Minibinder design against a DUF952 domain-containing protein

The starting design was a 66-residue helical minibinder, set against a DUF952 domain-containing protein from Gammaproteobacteria with its second and fourth helices facing the target. All structures and binding effects described here were computed, and none was measured.

Target sequence (possibly one domain of the protein): MSYLYRVVPKKDWIEALSRGRVPRCPADSRRDRVHMNELVDVELVANLWFSVEEEPVALEVDVSGLTECLRWEARAEEPYGIWPNLYVEGIPAERVVRVLQLKKDIGNAGTGGFMLGETFNG

Starting design: SKFEEAVELIKTGSSRNYLLALLAIKFEIEKSGDREKTAREFLEYVEEKLGSAEFSEEDLEEILEQ

Co-folded model of the target and the binder:
Amino acid sequence: MSYLYRVVPKKDWIEALSRGRVPRCPADSRRDRVHMNELVDVELVANLWFSVEEEPVALEVDVSGLTECLRWEARAEEPYGIWPNLYVEGIPAERVVRVLQLKKDIGNAGTGGFMLGETFNG
Amino acid sequence: SKFEEAVELIKTGSSRNYLLALLAIKFEIEKSGDREKTAREFLEYVEEKLGSAEFSEEDLEEILEQ
Repeated sequence: MSYLYRVVPKKDWIEALSRGRVPRCPADSRRDRVHMNELVDVELVANLWFSVEEEPVALEVDVSGLTECLRWEARAEEPYGIWPNLYVEGIPAERVVRVLQLKKDIGNAGTGGFMLGETFNG
Repeated sequence: SKFEEAVELIKTGSSRNYLLALLAIKFEIEKSGDREKTAREFLEYVEEKLGSAEFSEEDLEEILEQ
């Protein structure tokens, strides 16, 4: 099983449960693909781009059936690192196998921040 | 300095280290008395050390909008 991760506001996951697909953020819409992350980067991404008010969660996505839509690419104009991108209209909700909770905590590195907590299916 | 630390991380070419560099500068901006000045000083520092092609101004703009 191959898993990749997407941090989203809770409202986007709720929408996915009703519509069958996770809505794209504006950046993904402009680039016509869905940016994904590896597990090791989930906490960093949450801390960089999300507020407590957005209640971000990390979607654990089974991408084993989506390999033809998956590319590991450098950002087009800025070649610092290779990032997994999923070329779909939106992450199919049925591919989300766990919803990982993120909690704000001051303990990590002494500055506080989102940390992965208990998991939630579906 | 946090600027030097961030630049050294970016230089490694690692996507994870790029995220760590962004987080370090975000913390500096949040601690500063002048967010825009701090971001501008960082951008100037990066351009001096690495050139503009090695850093995304869009990522910095997104941090400032928070």

Binder helix 2 lay along a target helix, with Leu19, Leu20, Leu22 and Leu23 against a hydrophobic patch that included target Leu44, Leu48 and Trp49. Helix 4 also met target Trp49 and formed salt bridges to target Arg31 and Arg75. A script chose the substitutions, and each round was built on and compared with the running best. Residues below are the binder's unless marked as the target's.

Round 1 tried Arg16Glu+Leu22Ile. Arg16 had formed a salt bridge with target Asp41, hydrogen-bonded to the backbone of target Val40 and leaned on target Leu44, while Leu22 lay against target Leu48 and Trp49. With this pair, affinity was predicted to fall sharply. No reliable pose emerged. Glutamate may have repelled target Asp41, and β-branched isoleucine may have fitted poorly.

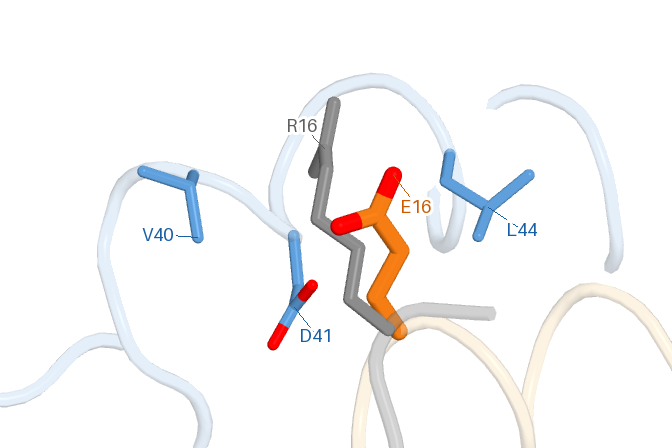
Arg16Glu beside target Val40, Asp41 and Leu44, with the old side chain gray, the new one orange and target residues blue. Dashes in these pictures mark polar contacts in a single prediction; the text counts only contacts that most of the models share.

Round 2 tried Arg16His+Ala53Ser, replacing the same arginine and a loop alanine that grazed target Glu77, Glu78 and Pro79. The variant behaved as a much improved binder in the model and became the running best. His16 rested on target Val40 and hydrogen-bonded to target Asp41, while Ser53 stayed peripheral. A compact hydrogen-bond donor may suit this spot, although neither substitution was tested alone.

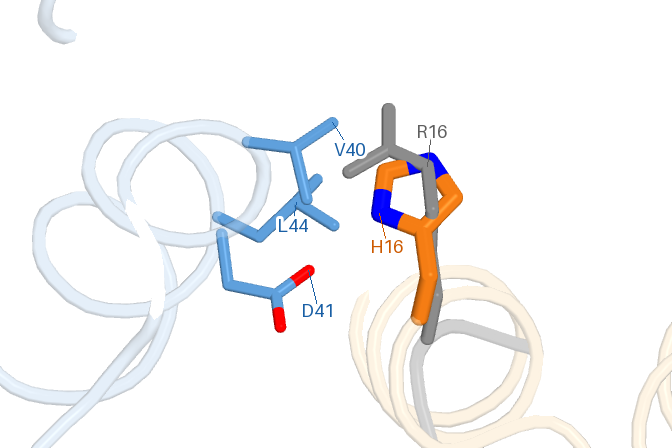
Arg16His with target Val40, Asp41 and Leu44.

Round 3 tried Tyr18Lys+Leu22Ala. Tyr18 had sat against target Tyr80 and Trp83, and Leu22 against target Leu48 and Trp49. The computed verdict was greatly reduced binding. The binder could not be placed with confidence, plausibly because both substitutions removed hydrophobic surface from the central helix.

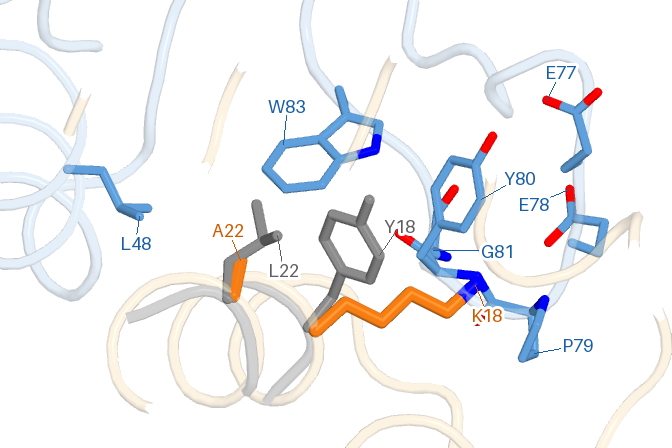
Tyr18Lys+Leu22Ala laid onto the earlier pose, near target Leu48, Tyr80 and Trp83.

Round 4 tried Asp59Trp+Glu62Phe. Both acidic residues had touched target Trp49, and Asp59 also paired with target Arg75. Binding was predicted to be far looser than in the running best. Phe62 still met target Trp49, as Gln66 now did, but Trp59 found no stable partner and Lys26 lost its hydrogen bond to the backbone of target Leu48. Aromatic bulk apparently did not replace the polar contacts.

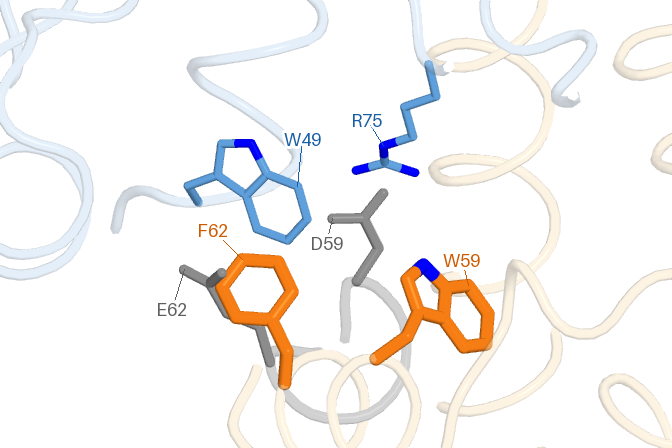
Asp59Trp+Glu62Phe with target Trp49 and Arg75.

Round 5 tried His16Ile+Leu23Gln. His16 had contacted target Val40 and Asp41, and Leu23 target Asn47 and Leu48. Predicted affinity dropped steeply. Ile16 lay against target Val40 and Leu44 but could not hydrogen-bond to target Asp41, and Gln23 only skimmed the patch. Either loss could have outweighed a new contact between Tyr18 and target Arg75.

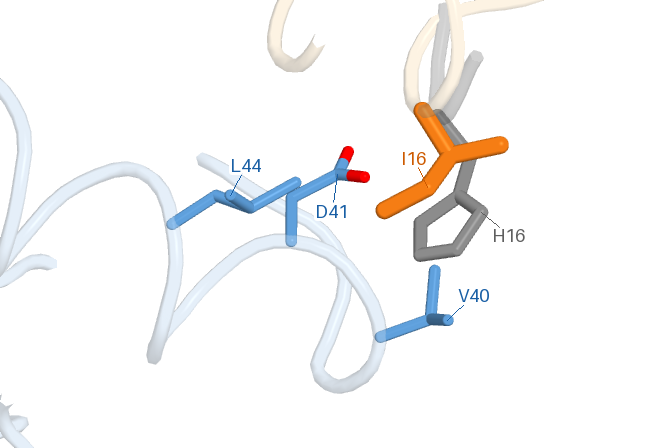
His16Ile with target Val40, Asp41 and Leu44.

Round 6 tried Phe55Trp+Asp59Glu. Phe55, in a loop, had only brushed target Tyr80, while Asp59 contacted target Trp49 and Arg75. The variant was modelled as a badly compromised binder. Trp55 reached target Arg75 and Tyr80 and Glu59 kept the salt bridge, but Leu22 came away from target Trp49. The larger side chains may have shifted helix 2.

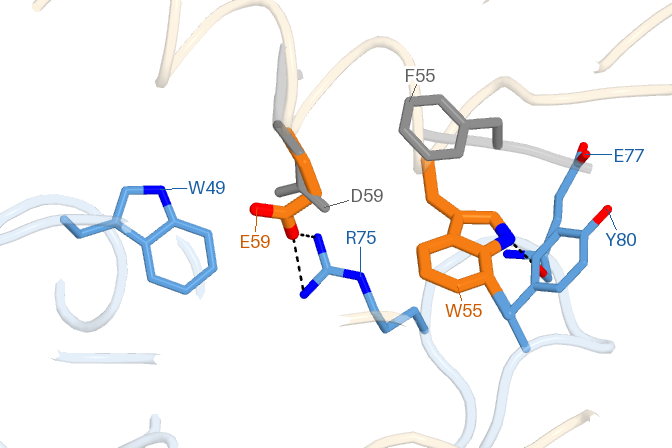
Phe55Trp+Asp59Glu with target Trp49, Arg75, Glu77 and Tyr80.

Round 7 tried Leu19Phe+Ser53Gln. Leu19 had nestled among target Asp41, Leu44, Leu48 and Trp83, whereas Ser53 lightly touched target Glu77 and Glu78. The predicted verdict was much weaker binding. There was no dependable pose to inspect, but the space around position 19 may have been tight for a ring.

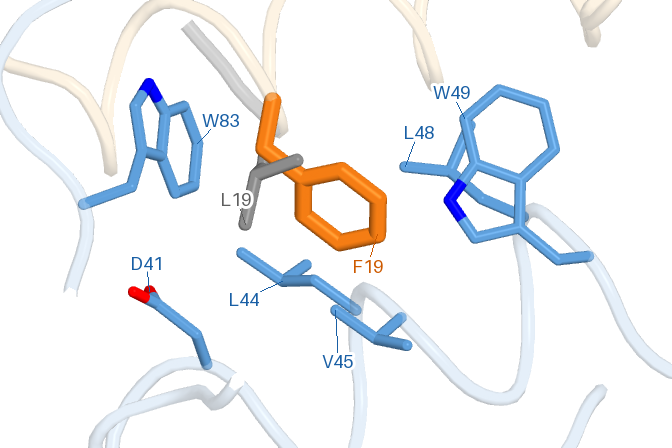
Leu19Phe laid onto the earlier pose, among target Asp41, Leu44, Leu48 and Trp83.

Round 8 tried Gly13Asn+Phe55Leu. Both loop residues had grazed target Tyr80, and Gly13 also target Gly81. The model rated this binder looser than the running best. Asn13 met target Pro79, and Leu55 and Ser56 made hydrogen bonds involving the backbone at target Tyr80, but Tyr18 left target Trp83. A side chain at position 13 may have nudged the neighboring helix.

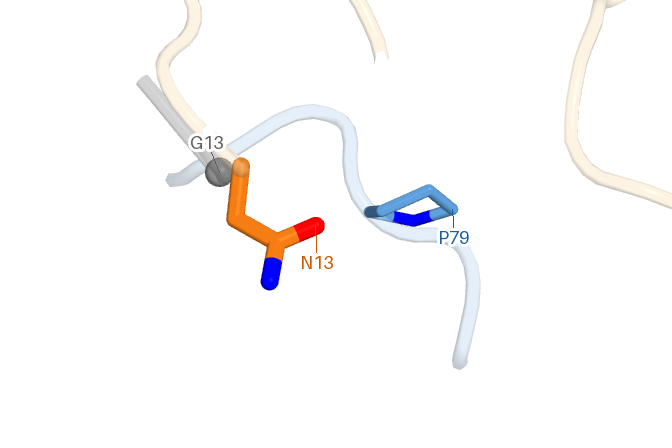
Gly13Asn with target Pro79.

Round 9 tried Tyr18Met+Ser56Arg. Tyr18 had spanned target Tyr80 and Trp83, and Ser56 had hydrogen-bonded to target Arg75. Affinity was expected to fall a long way. Met18 held only target Tyr80, Arg56 hardly reached the target, and Leu22 lost target Trp49. Removing the ring and placing a positive charge near target Arg75 were both plausible costs.

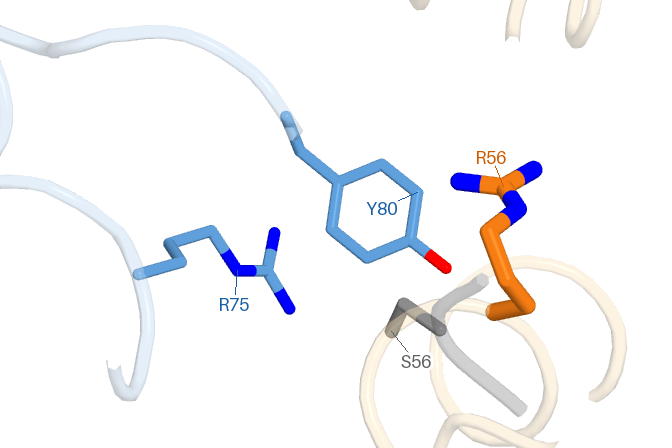
Ser56Arg with target Arg75 and Tyr80.

Round 10 tried Ile10Lys+Leu22Val. Ile10, in helix 1, had no consistent target contact, while Leu22 met target Leu48 and Trp49. The variant behaved as a far poorer binder in the prediction. Its placement was uncertain. Valine may have lacked leucine's reach, or lysine may have disturbed the binder's own fold.

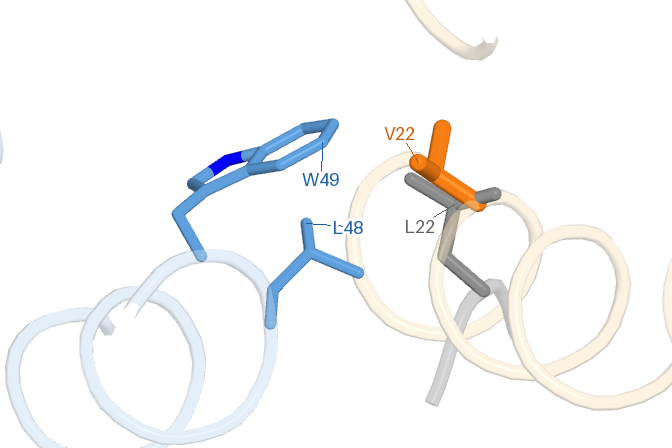
Leu22Val with target Leu48 and Trp49.

Round 11 tried Phe3Lys+Glu54Ala. Phe3 had lain away from the interface, and Glu54 had skimmed target Pro79 and Tyr80. The computed verdict was improved binding, and the variant became the running best. Lys3 stayed clear of the target, Ala54 brushed target Tyr80, and Leu23 gained a contact with target Leu44. Removing a charge near the target's acidic loop may have helped, but the contacts offered little explanation.

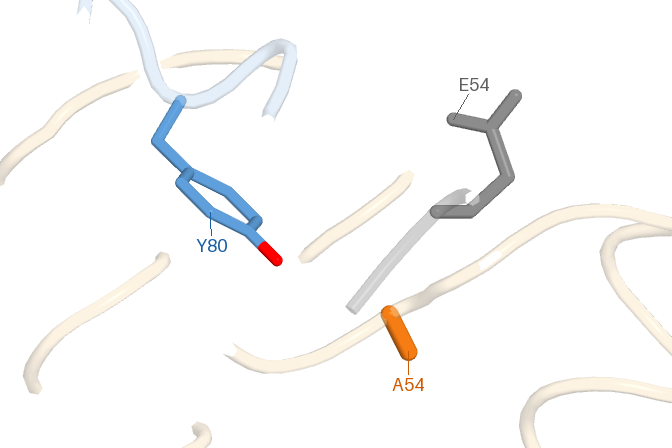
Glu54Ala near target Tyr80, with the old binder laid onto the new pose.

Round 12 tried Leu20Gly+Leu22Phe. Leu20 had covered target Leu44, and Leu22 target Leu48 and Trp49. Binding was predicted to be much looser than in the running best. No convincing pose was found. Glycine removes a side chain and tends to destabilize helices, and phenylalanine may have crowded the patch.

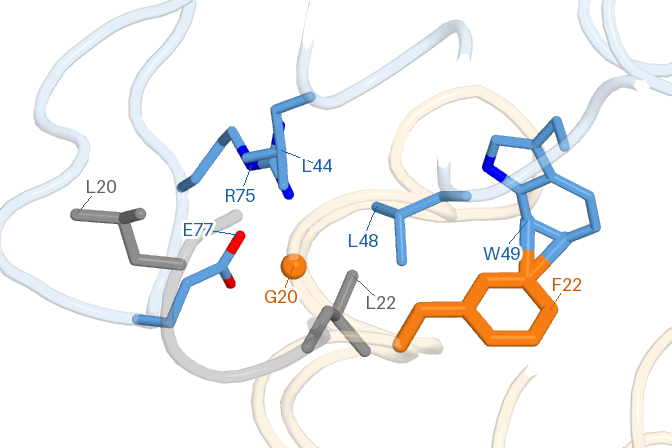
Leu20Gly+Leu22Phe near target Leu44, Leu48 and Trp49.

Round 13 tried Lys31Ala+Phe55Leu. Lys31 had no lasting target contact, and Phe55 by now made a hydrogen bond involving the backbone at target Tyr80. Predicted affinity held about steady, and the running best was kept. Neither new residue engaged the target, and Leu23 slipped off target Leu44. This tolerance suggested that Gly13Asn was the costlier change in round 8, though the backgrounds differed.

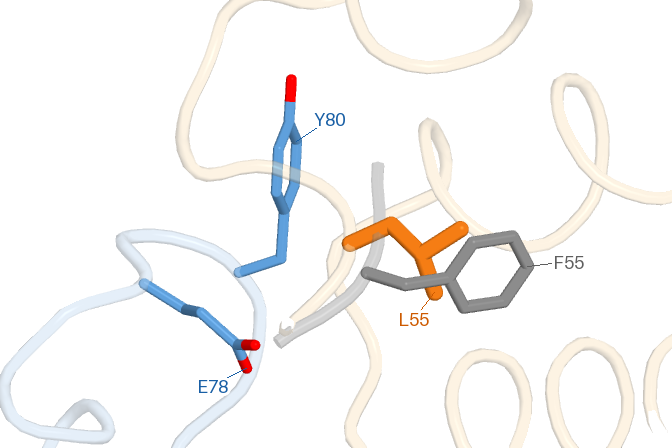
Phe55Leu with target Glu78 and Tyr80.

Round 14 tried Ala54Tyr+Asp59Ser. Ala54 had just reached target Tyr80, and Asp59 had contacted target Trp49 and Arg75. The variant was modelled as a severely compromised binder. Tyr54 settled against target Tyr80, and Ser59 and Tyr18 hydrogen-bonded to target Glu78, but the salt bridge and the contact of Leu23 with target Leu44 disappeared. Since glutamate had kept the bridge in round 6 and still fared poorly, position 59 may depend on both length and charge.

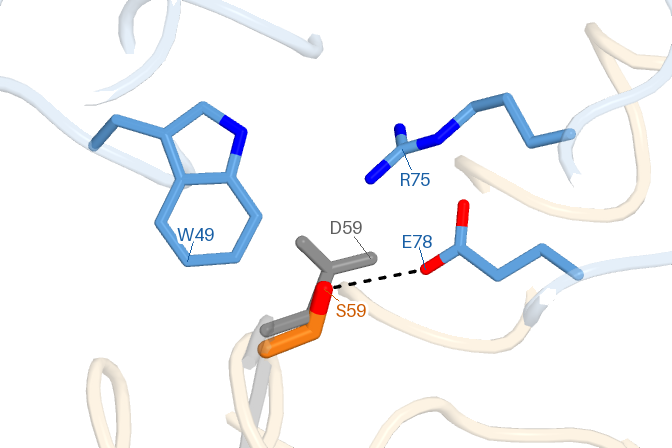
Asp59Ser with target Trp49, Arg75 and Glu78.

Round 15 tried Leu22Lys+Glu58Lys. Leu22 had rested on target Leu48 and Trp49, and Glu58 had formed salt bridges with target Arg30 and Arg31. The predicted verdict was sharply reduced binding. The complex had no trustworthy pose, probably because one lysine faced a hydrophobic patch and the other faced like charges.

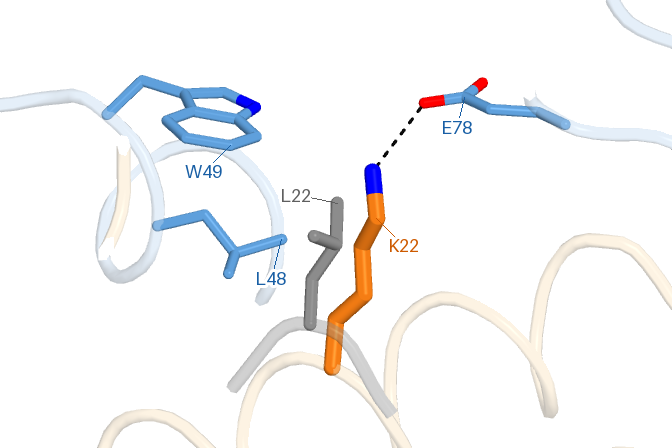
Leu22Lys with target Leu48, Trp49 and Glu78.

Round 16 tried Leu22Phe+Lys26Tyr. Next to Leu22 on target Leu48, Lys26 had hydrogen-bonded to the backbone of target Asn47 and Leu48. The model rated this binder far looser than the running best. The pose was again unresolved. Tyrosine probably could not mimic the lysine's flexible reach, and the ring at position 22 may again have been too bulky.

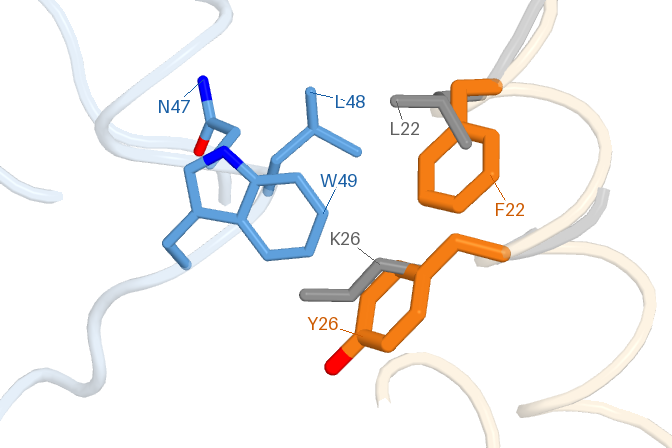
Leu22Phe+Lys26Tyr laid onto the earlier pose, with target Asn47, Leu48 and Trp49.

Round 17 tried Leu19Phe+Glu62Asp. Leu19 had sat among target Asp41, Leu44, Leu48 and Trp83, and Glu62 against target Trp49. Affinity was predicted to fall heavily. Phe19 kept the leucine's partners and added target Val45, but the shorter Asp62 scarcely reached target Trp49, and Lys26 no longer lay against target Leu48. The ring may have wedged the helix out of position.

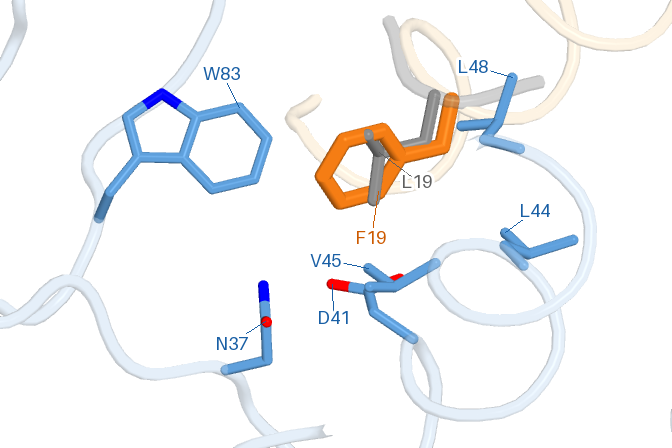
Leu19Phe with target Asp41, Leu44, Val45, Leu48 and Trp83.

The overall best was the round 11 design, carrying Phe3Lys+Arg16His+Ala53Ser+Glu54Ala. It was predicted to bind far better than the start, with a confidently modelled interface.

Final design: SKKEEAVELIKTGSSHNYLLALLAIKFEIEKSGDREKTAREFLEYVEEKLGSSAFSEEDLEEILEQ

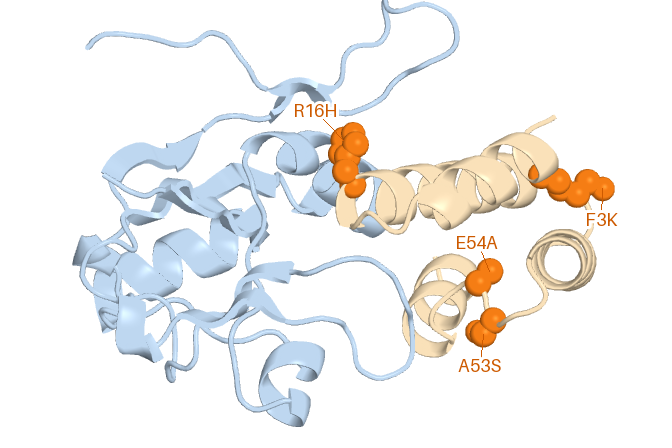
The final complex, with the target pale blue, the binder pale orange and side chains that differ from the start as orange spheres.

Because substitutions always came in pairs, preferences at single positions remain inferences. The predictions favored leucines at binder positions 19, 20, 22 and 23, covering target Leu44, Leu48 and Trp49. The evidence was strongest at position 22, where every variant, whether smaller, β-branched, aromatic or charged, lost a reliable pose. Around this core they favored histidine at 16 to hydrogen-bond with target Asp41, tyrosine at 18 against target Tyr80 and Trp83, and lysine at 26 to reach the backbone of target Asn47 and Leu48.

On helix 4, the predictions favored Glu58 facing target Arg30 and Arg31, Asp59 facing target Arg75, and Glu62 long enough to rest on target Trp49. In the loops they favored small residues at 13, 53, 54 and 56. They weighed against placing like charges opposite each other, thinning the leucine core, and adding aromatic bulk at the interface, even where it made new contacts.